# Mutating a helical minibinder against a DUF952 protein

The target was a DUF952 domain-containing protein from Actinomycetes: MLHLMPLAAWRAHSGAWIRPGSLATEGFIHCTSDEATLTAVANHFYRGHPGDFVVLVIDPEAVSAEIRYEAAAPAPPPGVASDVLFPHVYGPIENSAVVSAMYARRDLTGEFVGFEARPPLDETHHLADRAADSEME

The starting design was a 94-residue minibinder: QSIREFLTKNSKELRKVYKELQKVAESYEKKKKSVNIKEAQEILYELEELAAALRQLAREVKDDGDKRKKIEKLYELVEDLITYYFSFIPRNQQ

The two are predicted to dock like this:
Amino acid sequence: MLHLMPLAAWRAHSGAWIRPGSLATEGFIHCTSDEATLTAVANHFYRGHPGDFVVLVIDPEAVSAEIRYEAAAPAPPPGVASDVLFPHVYGPIENSAVVSAMYARRDLTGEFVGFEARPPLDETHHLADRAADSEME
Amino acid sequence: QSIREFLTKNSKELRKVYKELQKVAESYEKKKKSVNIKEAQEILYELEELAAALRQLAREVKDDGDKRKKIEKLYELVEDLITYYFSFIPRNQQ
């Protein structure tokens, strides 16, 4: 189960609980079941947002709040089929239910392009050469 | 001219960041007590600010394809470094 949130909010959270603003305003936390659906959500609602984001990987079996699988309202984001159900968490999420947090990568236009794991260290040794190439002009 | 100077300065700083990244990653993977996570966090914050600045700069130069390509090349490097650093910092300190 995946949850997209601002990186600043992830850093500012404290204690045992994660309480996104939608919990207060809508009564539940918005999640997705897969990365493709999450990417469509991110690009529909947050592409224009100036700040950075993280994706929380959440173990639904470690969440004590009720999880309901519900249709998007009023409509699914573009690129999401109308029969896709979204996990809605009707309460705060335990910090211990978060398996990992991944940096949400965006292009220059702000479009979300991936939530992949980090490259291995041995594959990054050329980064200094890439920086030098940027200086050539 | 200010765009060229911005790109040159930040490219030089990224060489230093690469070397520090290698030290932090090696220390973290070996679980050495001397790992300076605070320094890695400071580098991560600077890279995030740089990424935001490059996104803004790209909007300002949308009609200059050569400048946009240079901004994009530096931006992709910055995003690679952020992704890498983020993965090394413990979850409770990210």

The binder's fourth helix lay across a target strand carrying Y103, R105 and R106, and the adjoining D107 and L108 loop. Its third helix faced target R11, P50 and D52. All structures and outcomes here came from computer prediction, with nothing measured at the bench. Each mutant was compared with the baseline, the best design up to that point.

## T to Q at position 8, Y to E at position 75

This pair was predicted to diminish binding severely. Binder T8 had no lasting target contact, whereas Y75 lay against target R106, D107 and L108 and hydrogen-bonded to the backbone of the first two. Replacing that ring with an acid near D107 may have been costly, but the mutant could not be placed reliably.

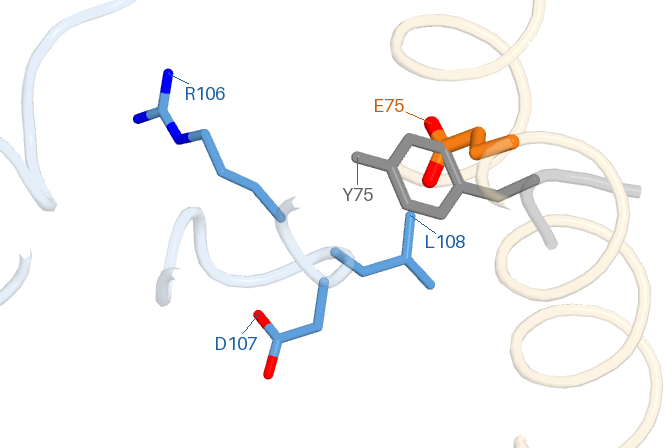
Y to E at position 75, overlaid on the earlier pose by target R106, D107 and L108, with the old side chain gray, the new orange and the target blue. Dashes in these pictures mark polar contacts in a single prediction; some don't hold up in repeat predictions, and the text doesn't count them.

## R to K at position 4, E to D at position 26

The modelled interaction stayed about the same. Both mutations preserved charge at peripheral sites: position 4 remained away from the target, and position 26 went from grazing target L121 to grazing A128.

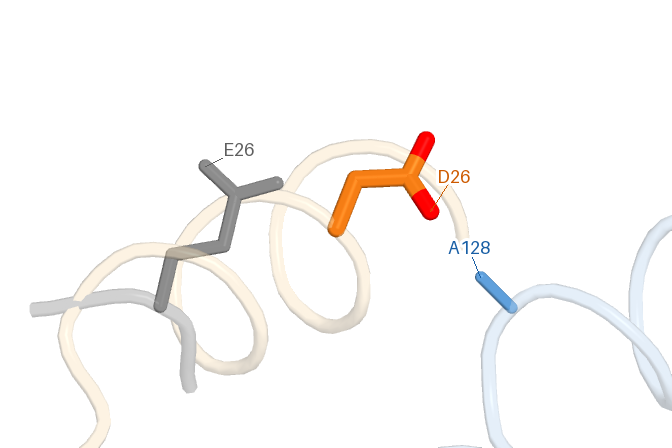
E to D at position 26 near target A128, with the old binder overlaid on the new pose.

## R to E at position 15, Y to H at position 75

These mutations were predicted to be tolerated. Position 15 lost its contact with target A132. Binder H75 gave up tyrosine's backbone hydrogen bonds but still rested on target D107 and L108, suggesting that a smaller ring could suffice.

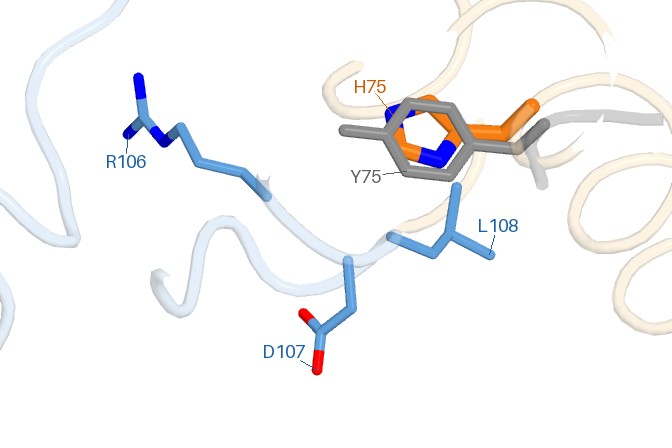
Y to H at position 75 beside target R106, D107 and L108.

## T to N at position 8, Y to H at position 75

The predicted effect was neutral. Position 8 stayed off the interface, and binder H75 again covered target D107 and L108, supporting the idea that tyrosine's hydrogen bonds were dispensable. The starting design remained the baseline.

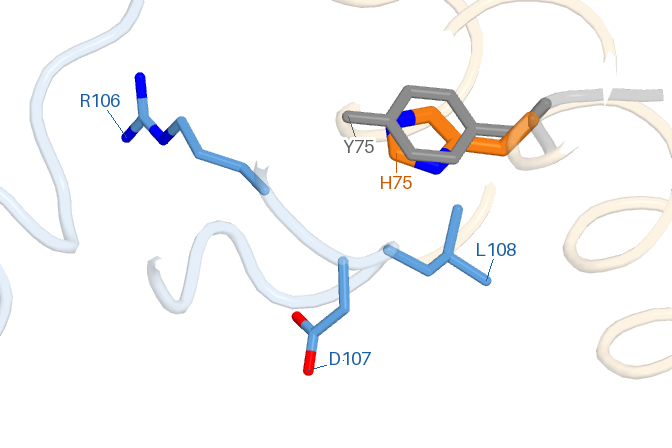
Y to H at position 75, with target R106, D107 and L108 drawn.

## R to D at position 55, R to M at position 91

This combination was expected to hurt badly. Binder R55 had formed a salt bridge with target D52 and a hydrogen bond to the P50 backbone. Binder R91 had touched target W10 and V98 and bonded to the N95 and V98 backbone. Aspartate could repel D52, and methionine cannot donate those bonds, but no dependable pose emerged to test either explanation.

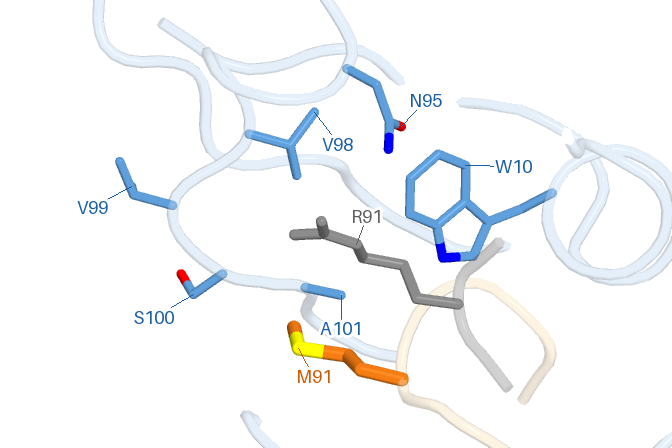
R to M at position 91 near target W10, N95 and V98 to A101.

## R to F at position 68, P to F at position 90

The modelled interaction got stronger, and this mutant became the baseline. In the fourth helix, F68 packed against target L108, which arginine had only brushed. Binder P90 had made no lasting contact, whereas F90 settled against target W10, V98, S100 and A101.

Both rings plausibly buried nonpolar surface, and removing proline may have steadied the helix. The pose also shifted, so neither mutation could take sole credit.

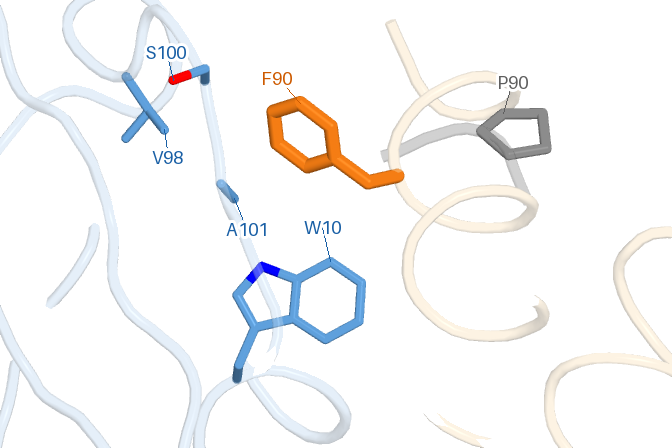
P to F at position 90 among target W10, V98, S100 and A101.

## E to T at position 48, R to D at position 55

The predicted effect was strongly negative. These third-helix residues had supplied two salt bridges, binder E48 to target R11 and binder R55 to target D52. The new side chains could supply neither, a likely explanation, although the mutant's placement was too uncertain to inspect.

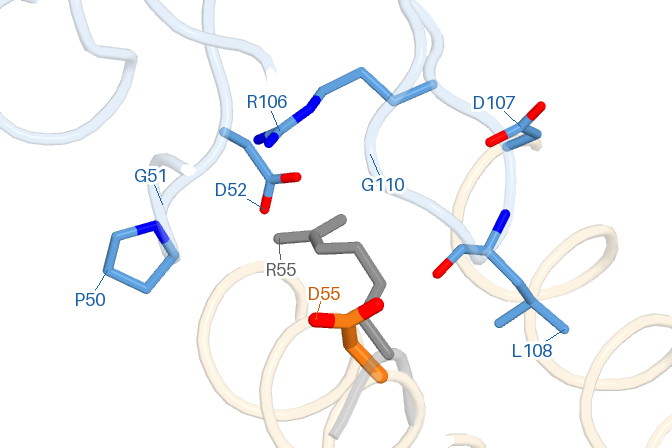
R to D at position 55, overlaid on the earlier pose near target P50 to D52 and R106 to L108.

## R to Q at position 55, I to V at position 71

Here the modelled interaction got weaker. Binder Q55 lost the bonds to target D52 and P50, the shorter V71 scarcely reached target L108, and the pose moved. Lost charge pairing and looser packing may both have contributed.

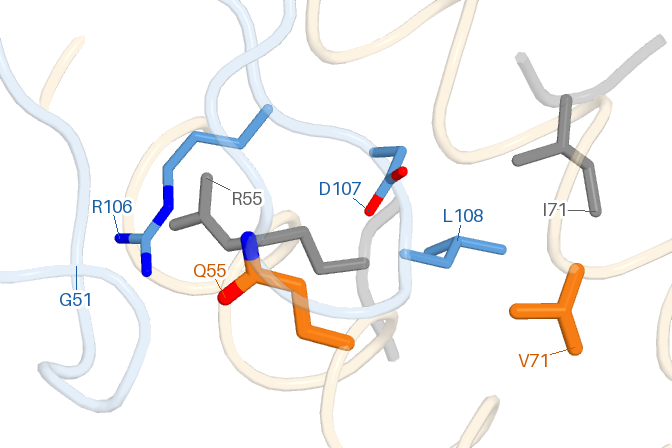
R to Q at position 55 and I to V at position 71 near target G51 and R106 to L108, with the old binder overlaid on the new pose.

## E to Q at position 48, R to Y at position 55

These mutations were predicted to be very damaging. Binder Q48 hydrogen-bonded to target R11 and D52, and Y55 retained contact with target L108, but both salt bridges vanished and the pose shifted. Neutral side chains apparently substituted poorly for the charged pair.

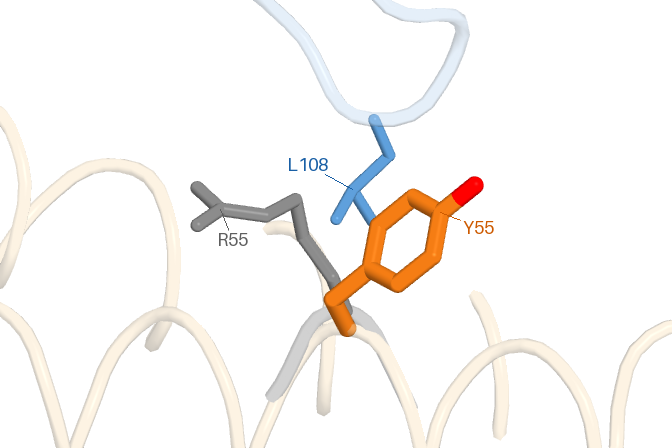
R to Y at position 55 beside target L108, with the old binder overlaid on the new pose.

## E to G at position 76, I to V at position 89

This pair was expected to hurt. Binder E76 lost its salt bridge to target R105, while V89 still touched target W10 as isoleucine had. Glycine also tends to loosen helices, which may have added to the cost.

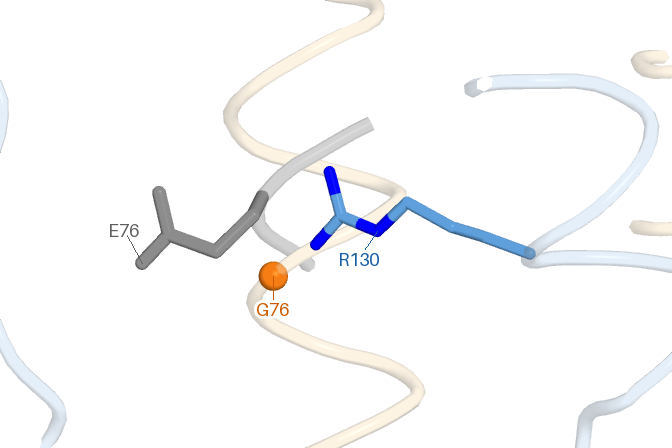
E to G at position 76 with target R130, the old binder overlaid on the new pose.

## A to I at position 52, Y to Q at position 75

Predicted binding diminished, although binder I52 reached target P50 and G51 more fully than alanine had. Binder Q75 kept the hydrogen bond to the target R106 backbone and the L108 contact, but no longer packed on R106 or D107. Ring coverage may have mattered more than the bond.

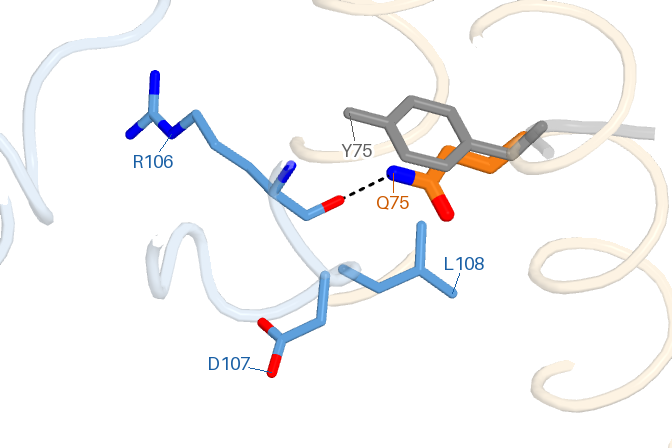
Y to Q at position 75 by target R106, D107 and L108, with the old binder overlaid on the new pose.

## Y to H at position 75, I to E at position 82

Together these were predicted to boost binding, and both were carried into the new baseline. Binder H75 rested on target D107 and L108, without tyrosine's bond to R106. Binder E82 kept isoleucine's packing against target Y103 and added a hydrogen bond to it, despite lying near the like-charged target D52.

The earlier H75 mutants had been neutral, pointing toward E82 as the source of the gain, though it was never tried alone.

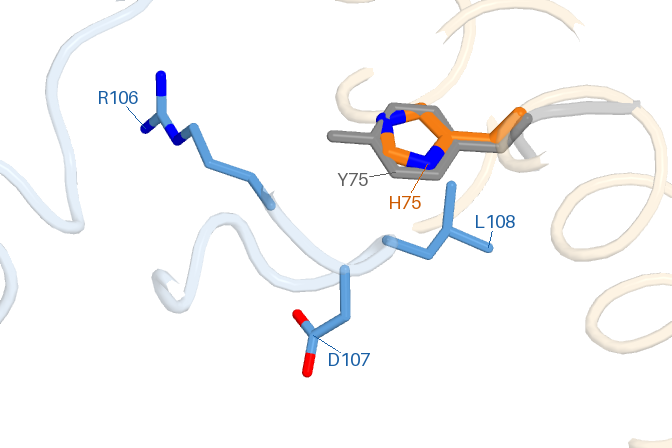
Y to H at position 75 near target R106, D107 and L108, with the old binder overlaid on the new pose.

## A to K at position 52, E to D at position 76

The modelled interaction was essentially unchanged. Binder K52 gained packing on target P50 and G51 without evident benefit. In this baseline E76 only skimmed target R105, and aspartate did likewise.

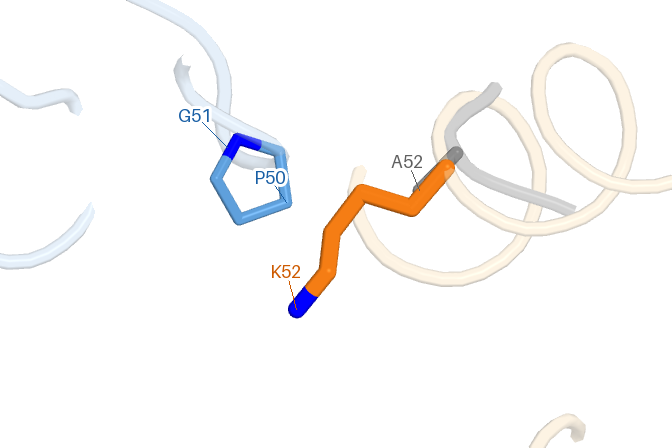
A to K at position 52 beside target P50 and G51.

## L to F at position 77, S to L at position 87

The predicted effect was negative. Binder F77 exchanged target H125 for L127, R130 and A131. Binder L87 touched target R118 and P119 but lost serine's hydrogen bond to the A117 backbone. Several contacts with target M136 also disappeared, so the added bulk may have disturbed the fit.

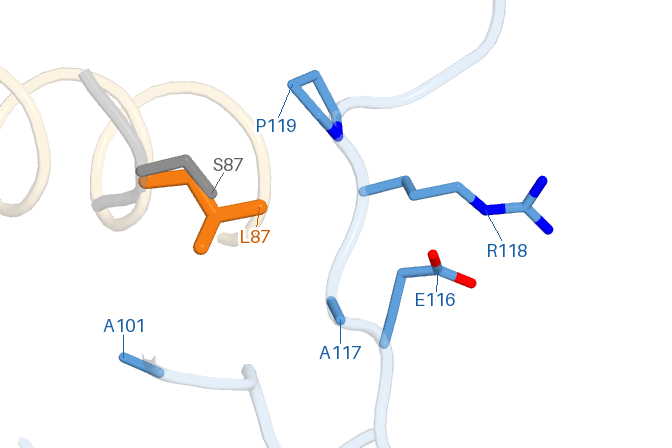
S to L at position 87 near target A101 and E116 to P119.

## I to V at position 71, D to E at position 80

This mutant's modelled interaction was weaker. Binder V71 kept target L108 but lost M136. The longer E80 traded a salt bridge with target R105 for one with R130 and approached the acidic target E123. Either the shortened hydrophobe or the redirected charge could have been responsible.

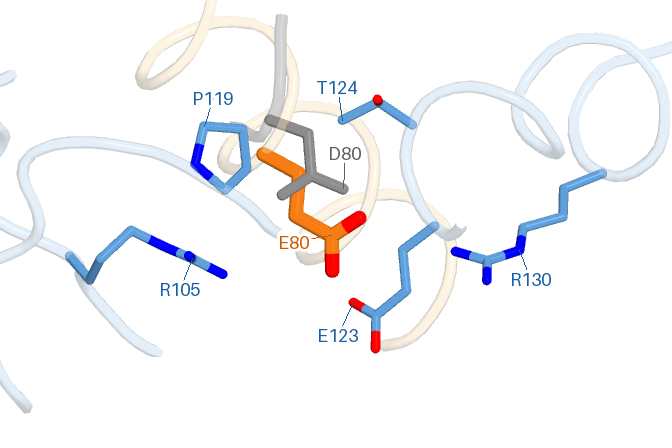
D to E at position 80 among target R105, P119, E123, T124 and R130.

## L to W at position 74, E to P at position 76

These mutations were predicted to diminish binding sharply. Binder W74 lost leucine's faint contact with target L127, P76 made a backbone hydrogen bond to target R105, and several contacts with target M136 went missing. These changes hardly explained so large a drop; proline may have strained the fourth helix.

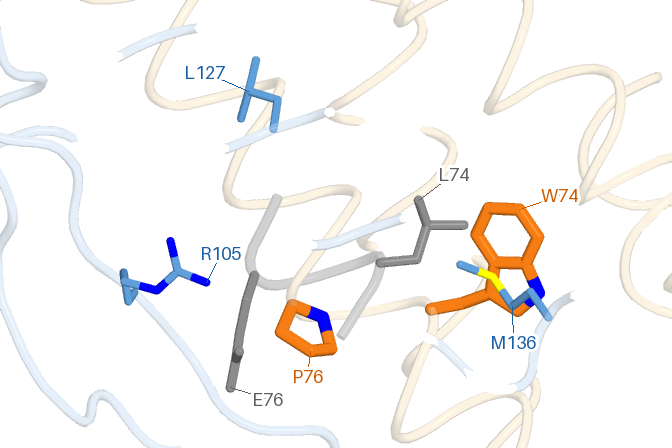
L to W at position 74 and E to P at position 76, with target R105, L127 and M136.

## What the predictions favored

The best design carried F68, H75, E82 and F90, and its confidently modelled interaction was far stronger than the starting design's: QSIREFLTKNSKELRKVYKELQKVAESYEKKKKSVNIKEAQEILYELEELAAALRQLAREVKDDGDKFKKIEKLHELVEDLETYYFSFIFRNQQ

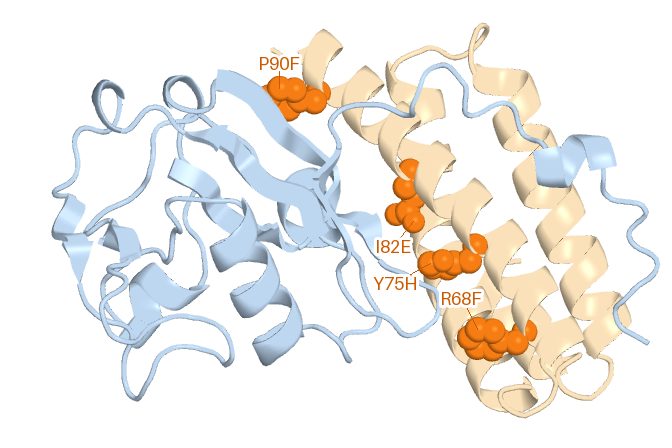
The final complex, with the target pale blue, the binder pale orange and the mutated side chains as orange spheres.

The predictions favored nonpolar binder side chains on two target patches: F68 and I71 around L108, and F86 and F90 around W10 and A101. They also favored a ring at binder position 75 over target D107 and L108, and a hydrogen-bond acceptor at 82, alongside binder E79, for target Y103.

The best design retained matched charges, with binder E48, R55 and D80 facing target R11, D52 and R105 respectively, and a small polar side chain at 87. Every mutant that replaced R55 or shortened I71 was predicted to bind more weakly, as were those with glycine or proline at 76 or no ring at 75. Because mutations always came in pairs, these were patterns to avoid rather than isolated effects.